Student: The site on this target, a DUF2577 domain-containing protein from the Terrabacteria group, has a tryptophan on a strand, among other aromatic and aliphatic side chains. How does a minibinder cover it?

Target: MLKCIIKIETLPSTSPKVGEVISVAPLKVKWGEQIVITADKLVLPKLFTSGYKIPNRYQDTEGLMIDEYLEWKVDLRLGDRLILVPDEYLKIWYVFDVI

Starting binder: GTVIYRGEIRLRPRGERLRFVVEFRGPRGSPEINELYRLMFRRVFRVVRLKAEQLEERAEREGMSLERVERILQNFQRQAQEEIFEDFRPILQ

Co-folded model of the target and the binder:
């Protein structure tokens, strides 16, 4: 008990948390037993929205410039476990990644 | 101080073994900040692995040397870090 009390007192409110996707359209995320975070309070990175388009520009051994891209997007699914970072006021929740 | 995040991707282009190290450095901060950087590294590592898998297949088709495969991955990692870092900027201050 004493360790838990000390740890709680030293942790900032922005500590990462784990939530579970309970609805996809509209997006809803359950945090703990009682809290349901609705889509208007979730901030999604590009990975889960438009996706990344990552350039890979380099010069080959013959001097030719190669201009390639990798596109990468991940769709969230029911039951996905999300790493969430709440803001200081618990008003919005940044979705950091999926486990 | 700094914290080093490192992972290894193993490829077998044309049956030859290549070990590609993905590494980046972050600031030493609170445990919470260090965890966020670790998660950001995880995303960089995942996309570099995805590229490496595609490149392994391409290397088989086109007869690419291991040196060329490695150089392409090194360049890709740099670009991927830039894109992903921009995505995380609002969270990291």
């Amino acid at each position: 008990m004493l360790k838990c009390i000390i740890k709680i007192e030293t942790l900032p409110s922005t500590s990462p948390k784990v939530g579970e996707v309970i609805s996809v359209a509209p997006l809803k995320v359950k945090w703990g037993e009682q809290i349901v975070i609705t889509a208007d309070k979730l901030v999604l990175p590009k990975l889960f929205t438009s996706g990344y388009k990552i350039p890979n520009r380099y010069q080959d051994t013959e001097g030719l410039m190669i201009d390639e891209y990798l596109e990468w997007k991940v769709d969230l699914r029911l039951g996905d476990r999300l790493i969430l970072v709440p803001d200081e006021y618990l008003k919005i929740w940044y979705v950091f990644d999926v486990i | 101080g700094t914290v080093i995040y490192r992972g290894e991707i193993r490829l077998r282009p044309r049956g030859e073994r290549l070990r590609f190290v993905v590494e980046f450095r972050g600031p030493r901060g609170s445990p919470e900040i260090n965890e966020l950087y670790r998660l950001m590294f995880r995303r960089v590592f995942r996309v570099v692995r995805l590229k490496a898998e595609q490149l392994e297949e391409r290397a088989e088709r086109e007869g690419m040397s291991l040196e060329r495969v490695e150089r392409i991955l090194q360049n890709f990692q740099r670009q991927a870090q830039e894109e992903i870092f921009e995505d995380f900027r609002p969270i990291l201050q």

Tutor: With two helices. The first lies against target Trp72, the second runs along target Tyr52 and Ile54, and both reach target Phe96. All structures and binding effects here come from prediction rather than measurement.

Student: Mutations are always in the binder, then, and the residues they touch are the target's. What does trial 1 do with Glu32→Thr, Gln79→Leu and Asp87→Leu?

Tutor: Glu32 touches Ser15, Gln79 touches Pro55, and Asp87 hydrogen-bonds to Tyr52 and the Lys46 backbone. The predicted loss is large, with no reliable pose. Leucine cannot make those hydrogen bonds, which may contribute.

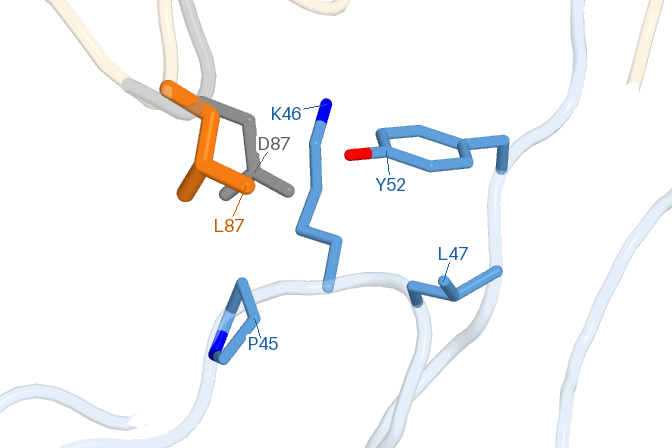
Asp87→Leu on the earlier pose near target Lys46 and Tyr52, with the old side chain gray, the new orange and the target blue. In every panel, a dashed line is a polar contact in that particular model; the discussion ignores those that don't recur across predictions.

Student: Trial 2 combines Ile72→Leu, Asp87→Val and Ile91→Phe.

Tutor: Besides Asp87's bonds, these involve Ile72 against Tyr58 and Ile91 against Tyr94 and Phe96. The variant is predicted to bind far worse. Its placement is uncertain, so the cause is too.

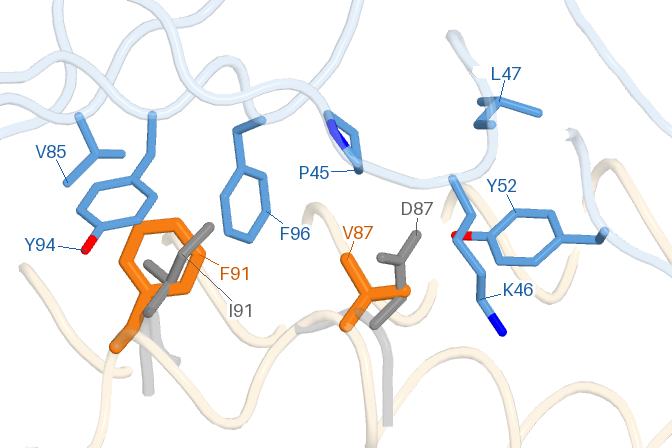
Asp87→Val and Ile91→Phe on the earlier pose, near target Tyr52, Tyr94 and Phe96.

Student: And trial 3, with Glu32→Val, Arg43→Ile and Asp87→Ala?

Tutor: Alongside the Glu32 and Asp87 contacts, Arg43 touches Leu47 and Trp72, hydrogen-bonds to Tyr52 and the Phe96 backbone, and pairs with Asp97. Predicted binding is about unchanged. Ile43 rests on Leu47 and Asp97, Ala87 grazes the target, and Val32 loses contact. The old polar bonds seem dispensable in this combination.

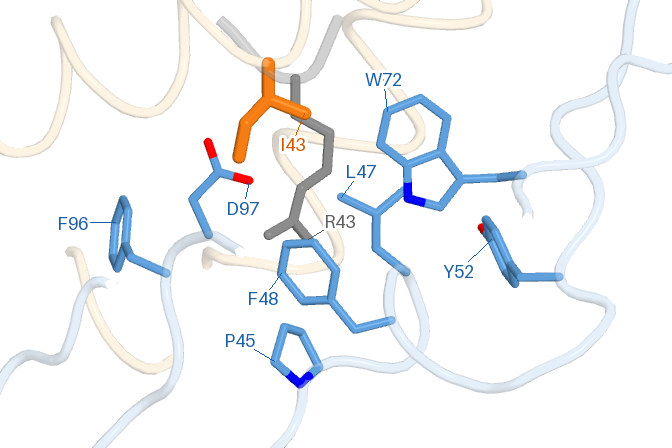
Arg43→Ile near target Leu47, Trp72 and Asp97.

Student: Trial 4 has Arg43→Glu, Phe88→Met and Ile91→Thr.

Tutor: Arg43 pairs with Asp97, while Phe88 and Ile91 cover Phe96. These mutations are expected to hurt greatly, and no dependable pose emerges. Thinner hydrophobic cover on Phe96 may play a part.

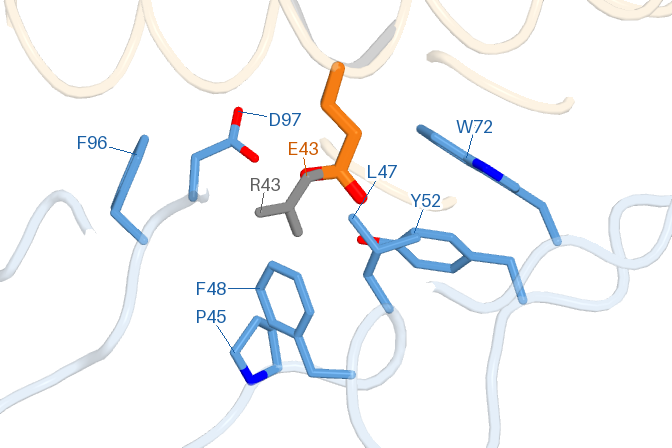
Arg43→Glu on the earlier pose, near target Trp72 and Asp97.

Student: What about Arg43→Gln, Glu83→Val and Ile91→Val in trial 5?

Tutor: Arg43 and Ile91 sit as described, and Glu83 touches Ile54 and forms a salt bridge with Lys46. The predicted gain is large, making this the best design so far. Gln43 keeps Leu47, Trp72 and the Phe96 backbone bond, Val91 keeps its partners, and Val83 meets Tyr52 and Ile54. That nonpolar patch plausibly suits valine better than a charge, though the mutations share the credit.

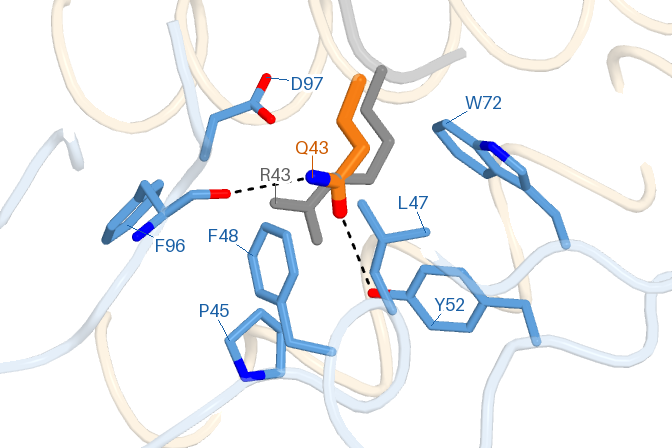
Arg43→Gln near target Leu47, Trp72 and Phe96.

Student: Trial 6 adds Arg17→Glu and Phe88→Lys to that.

Tutor: Arg17, in a loop, has no steady partner, and Phe88 lies against Pro45 and Phe96. The predicted effect is positive, so both carry forward. Glu17 makes no steady contact either. Lys88 lies along Phe96 and bonds to its backbone, while Gln43 switches its bond to Asp97. Lysine's greasy stem and polar tip may suit this spot.

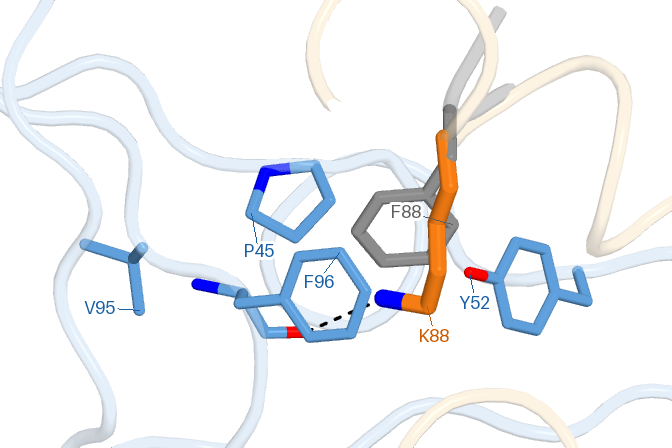
Phe88→Lys near target Pro45 and Phe96.

Student: Next is trial 7: Glu32→Trp, Gln43→His and Ala80→Tyr.

Tutor: Glu32 here grazes Ser13, Gln43 bonds to Tyr52 and Asp97, and Ala80 sits against Ile54. This set is predicted to weaken binding sharply, without a credible pose. Tyrosine may not fit alanine's space.

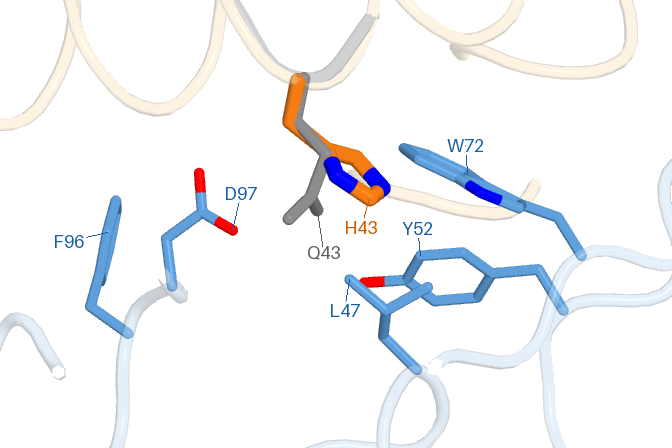
Gln43→His on the earlier pose, near target Tyr52, Trp72 and Asp97.

Student: How do Val47→Met and Ile84→Val fare in trial 8?

Tutor: Val47 contacts Ile54 and Trp72, and Ile84 contacts Tyr52. There is a large predicted loss and no trustworthy pose. Both positions stay hydrophobic, so shape probably matters.

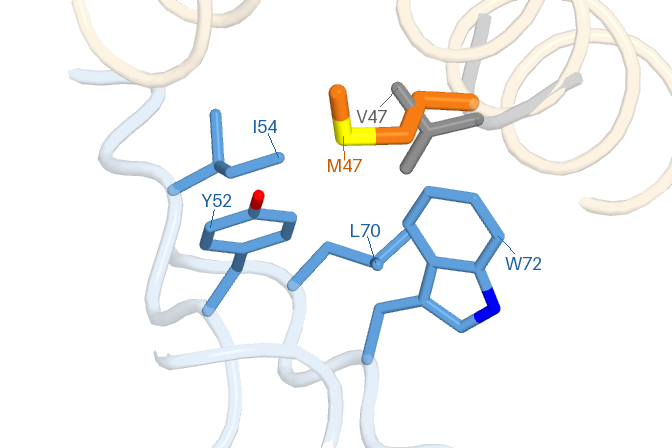
Val47→Met on the earlier pose, near target Ile54 and Trp72.

Student: Trial 9 pairs Leu39→Met with Ala80→Tyr.

Tutor: Leu39 rests on Ile83 and Phe96, and Ala80 on Ile54. The design is predicted to bind much worse and finds no clear pose. Tyr80 recurs, suggesting crowding, but it never appears alone.

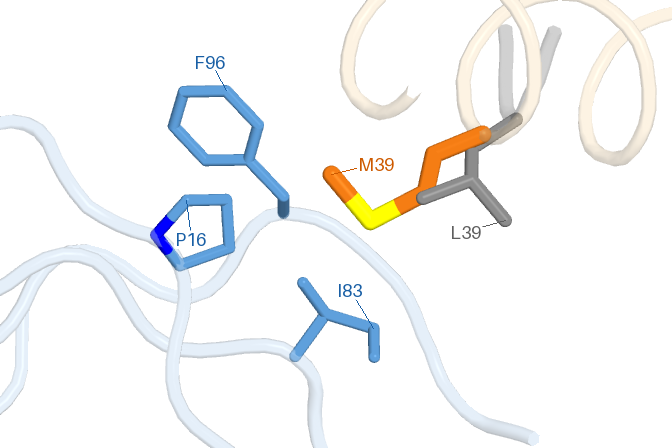
Leu39→Met near target Pro16, Ile83 and Phe96.

Student: And Arg58→Lys with Asp87→Trp, in trial 10?

Tutor: Arg58 forms a salt bridge with Glu68, and Asp87 bonds to Tyr52 and the Lys46 backbone. The predicted effect is strongly negative, with the pose unresolved. Position 87 may lack room for bulky nonpolar groups, which would fit alanine being tolerated.

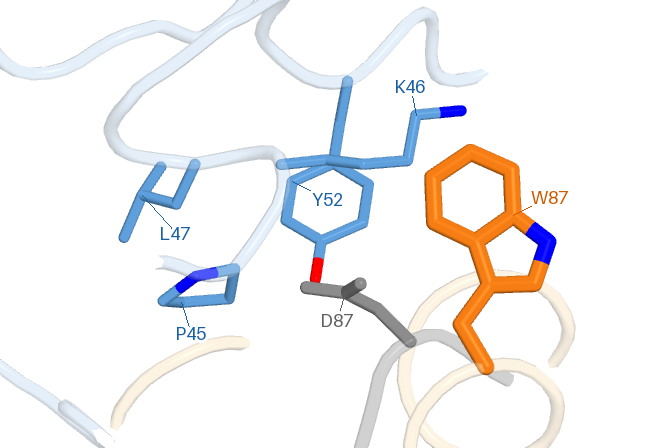
Asp87→Trp near target Pro45, Lys46 and Tyr52.

Student: Trial 11 brings Gln43→Asp and Pro90→Trp.

Tutor: Gln43 touches Leu47 and Trp72 and bonds to Tyr52 and Asp97, while Pro90 has no steady partner. Predicted binding stays about level, and neither is kept. Asp43 puts a like charge beside Asp97, which trades binder Arg46 for Lys88 as its partner. Trp90 reaches Tyr94, perhaps compensating. So charge alone need not explain trial 4.

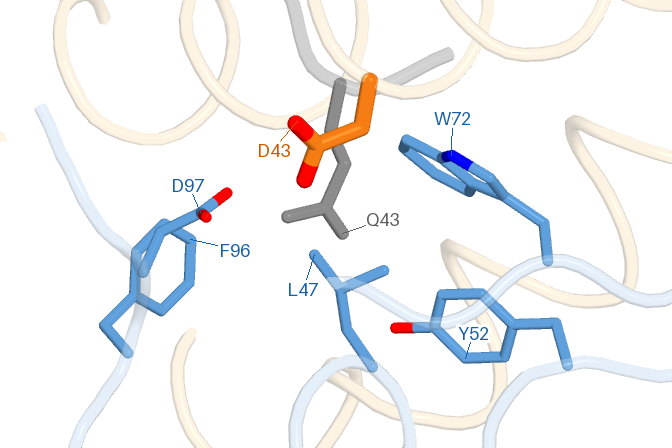
Gln43→Asp near target Trp72 and Asp97.

Student: What of trial 12, with Val47→Leu, Ala80→Thr and Lys88→Phe?

Tutor: Val47 and Ala80 share Ile54, and Lys88 holds the Phe96 backbone. Together the mutations are expected to hurt badly. The pose shifts: Leu47 retains Ile54 and Trp72, Thr80 only brushes Ile54, and Phe88 lacks the backbone bond. Larger residues at 47 and 80 may displace the helices.

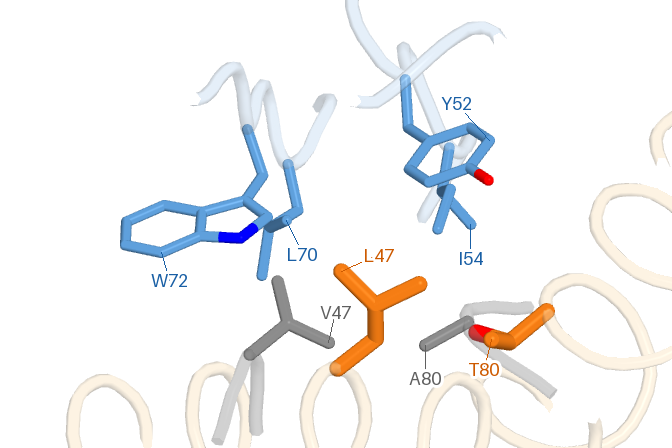
Val47→Leu and Ala80→Thr near target Ile54 and Trp72.

Student: Trial 13 tries Gln43→Leu, Val91→Pro and Leu92→His.

Tutor: Gln43 bonds to Tyr52 and Asp97, Val91 touches Val85, Tyr94 and Phe96, and Leu92 touches Phe96. The result is a predicted loss. Leu43 makes contact without hydrogen bonds, while Pro91 and His92 lose the target. Proline may disturb the helix, uncovering Phe96.

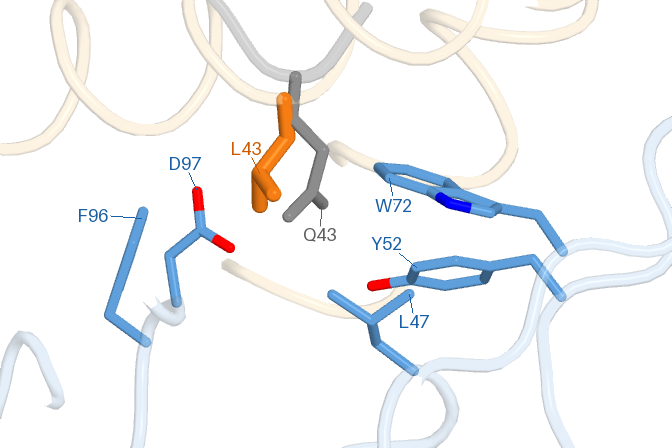
Gln43→Leu near target Trp72, Phe96 and Asp97.

Student: And Val21→Thr, Phe45→His and Glu82→Arg in trial 14?

Tutor: None of the old residues touches the target steadily. The trio is predicted to strengthen binding and becomes the best design so far. The new residues also lack steady partners, so contacts do not explain the gain.

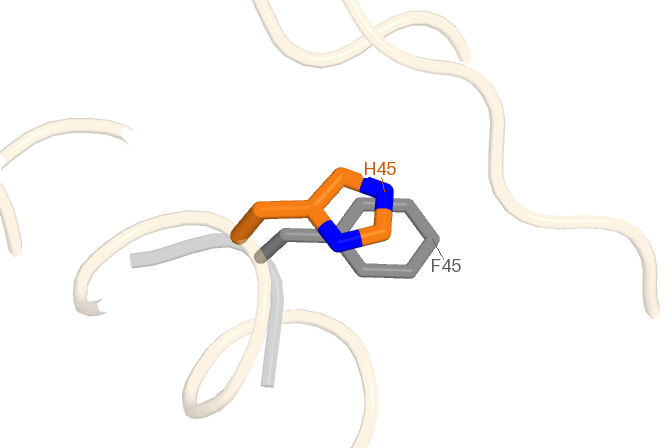
Phe45→His, with no target residue near enough to draw.

Student: Trial 15 makes Arg68→His, Arg71→Lys and Phe76→Trp.

Tutor: Arg68 skims Tyr58, Asp60 and Thr61, Arg71 has no steady contact, and Phe76 nestles among Ile54, Asn56 and Leu70. A large predicted loss follows, with no convincing pose. Tryptophan may be too big there.

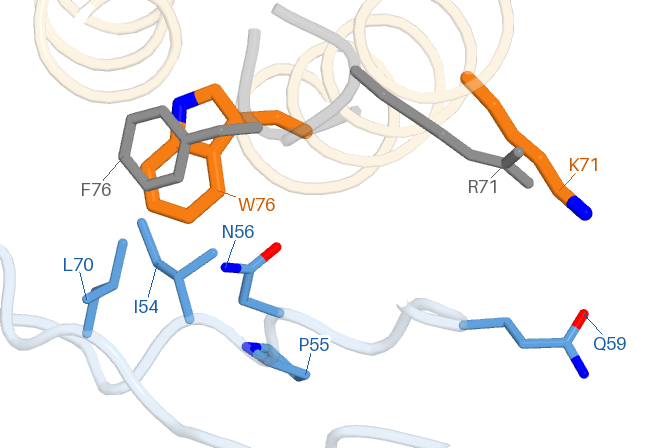
Phe76→Trp and Arg71→Lys near target Ile54, Asn56 and Leu70.

Student: Trial 16 puts Phe76→Trp with Glu32→His.

Tutor: Phe76 sits in that same niche, and Glu32 touches Ser15. This too is predicted to bind far worse, with no settled pose. Suspicion of Trp76 grows, though it is not isolated.

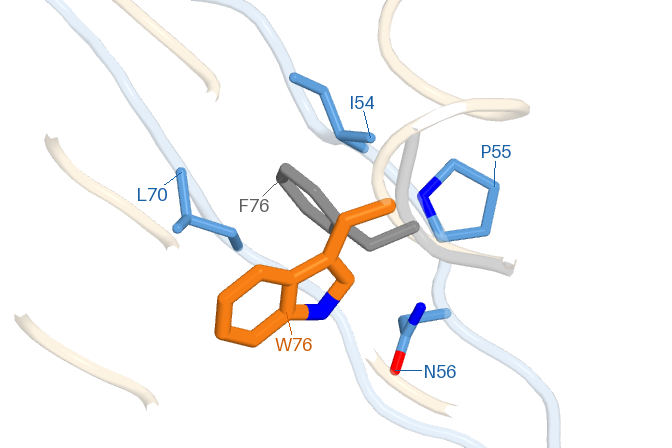
Phe76→Trp on the earlier pose, near target Ile54, Asn56 and Leu70.

Student: What about Arg58→Lys, Ile72→Val and Phe76→Leu in trial 17?

Tutor: Arg58 bonds to Tyr58 and Glu68, Ile72 lies on Tyr58, and Phe76 fills its niche. The predicted effect is heavily negative. In a shifted pose, Val72 keeps Tyr58, but Lys58 loses both partners and Leu76 loses Ile54. Lysine may lack the reach, and leucine the breadth.

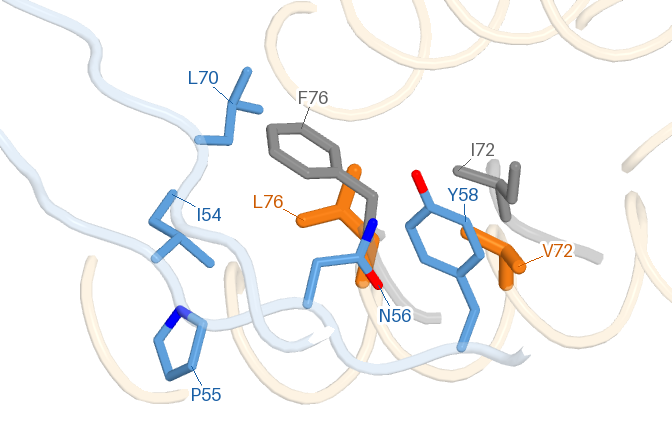
Phe76→Leu and Ile72→Val near target Ile54, Tyr58 and Leu70.

Student: Trial 18 has Gln43→His, Arg58→Lys and Ile72→Ala.

Tutor: Gln43 touches Trp72 and bonds to Asp97, Arg58 pairs with Glu68, and Ile72 lies on Tyr58. These are predicted to weaken binding greatly. The pose moves, and although His43 and Ala72 keep their partners, Lys58 scarcely reaches Glu68. Every variant with Lys58 has a large predicted loss, hinting that arginine matters.

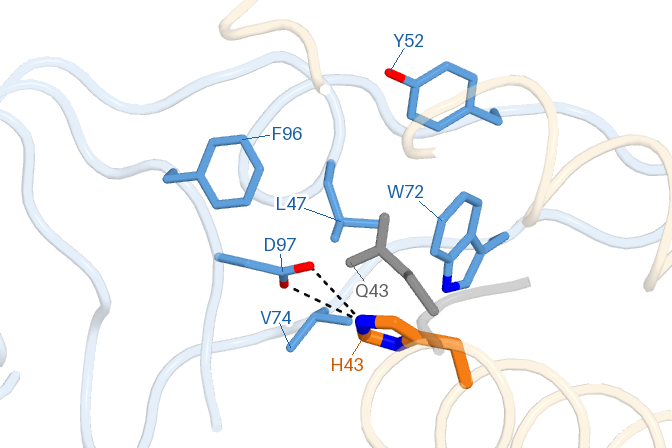
Gln43→His near target Trp72 and Asp97.

Student: Which design is best overall?

Tutor: The one from trial 14, which also carries the mutations of trials 5 and 6. It is predicted to bind far better than the start, with a confidently modelled interface.

Final binder: GTVIYRGEIRLRPRGEELRFTVEFRGPRGSPEINELYRLMFRQVHRVVRLKAEQLEERAEREGMSLERVERILQNFQRQAQRVIFEDKRPVLQ

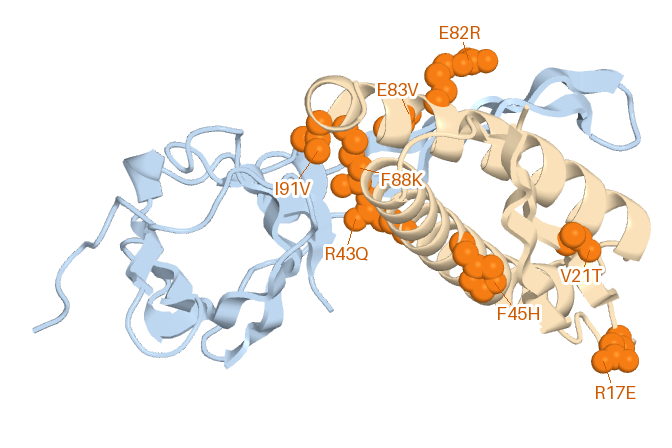
The final complex, with the target pale blue, the binder pale orange and side chains that differ from the start as orange spheres.

Student: So what does this target want?

Tutor: The predictions favor a closely fitted hydrophobic center: binder Val47, Phe76, Ala80, Val83 and Ile84 over target Tyr52, Ile54, Leu70 and Trp72, and binder Leu39, Val91 and Leu92 around target Phe96. Around it they favor polar partners: binder Gln43 and Arg46 for target Asp97, Arg58 for target Glu68, Asp87 for target Tyr52 and the Lys46 backbone, and Lys88 for the target's Phe96 backbone. They disfavor larger residues at binder positions 47 and 80, resizing Phe76, bulky nonpolar groups at 87, lysine at 58 and proline at 91. Each preference is an inference, since the mutations always come in groups.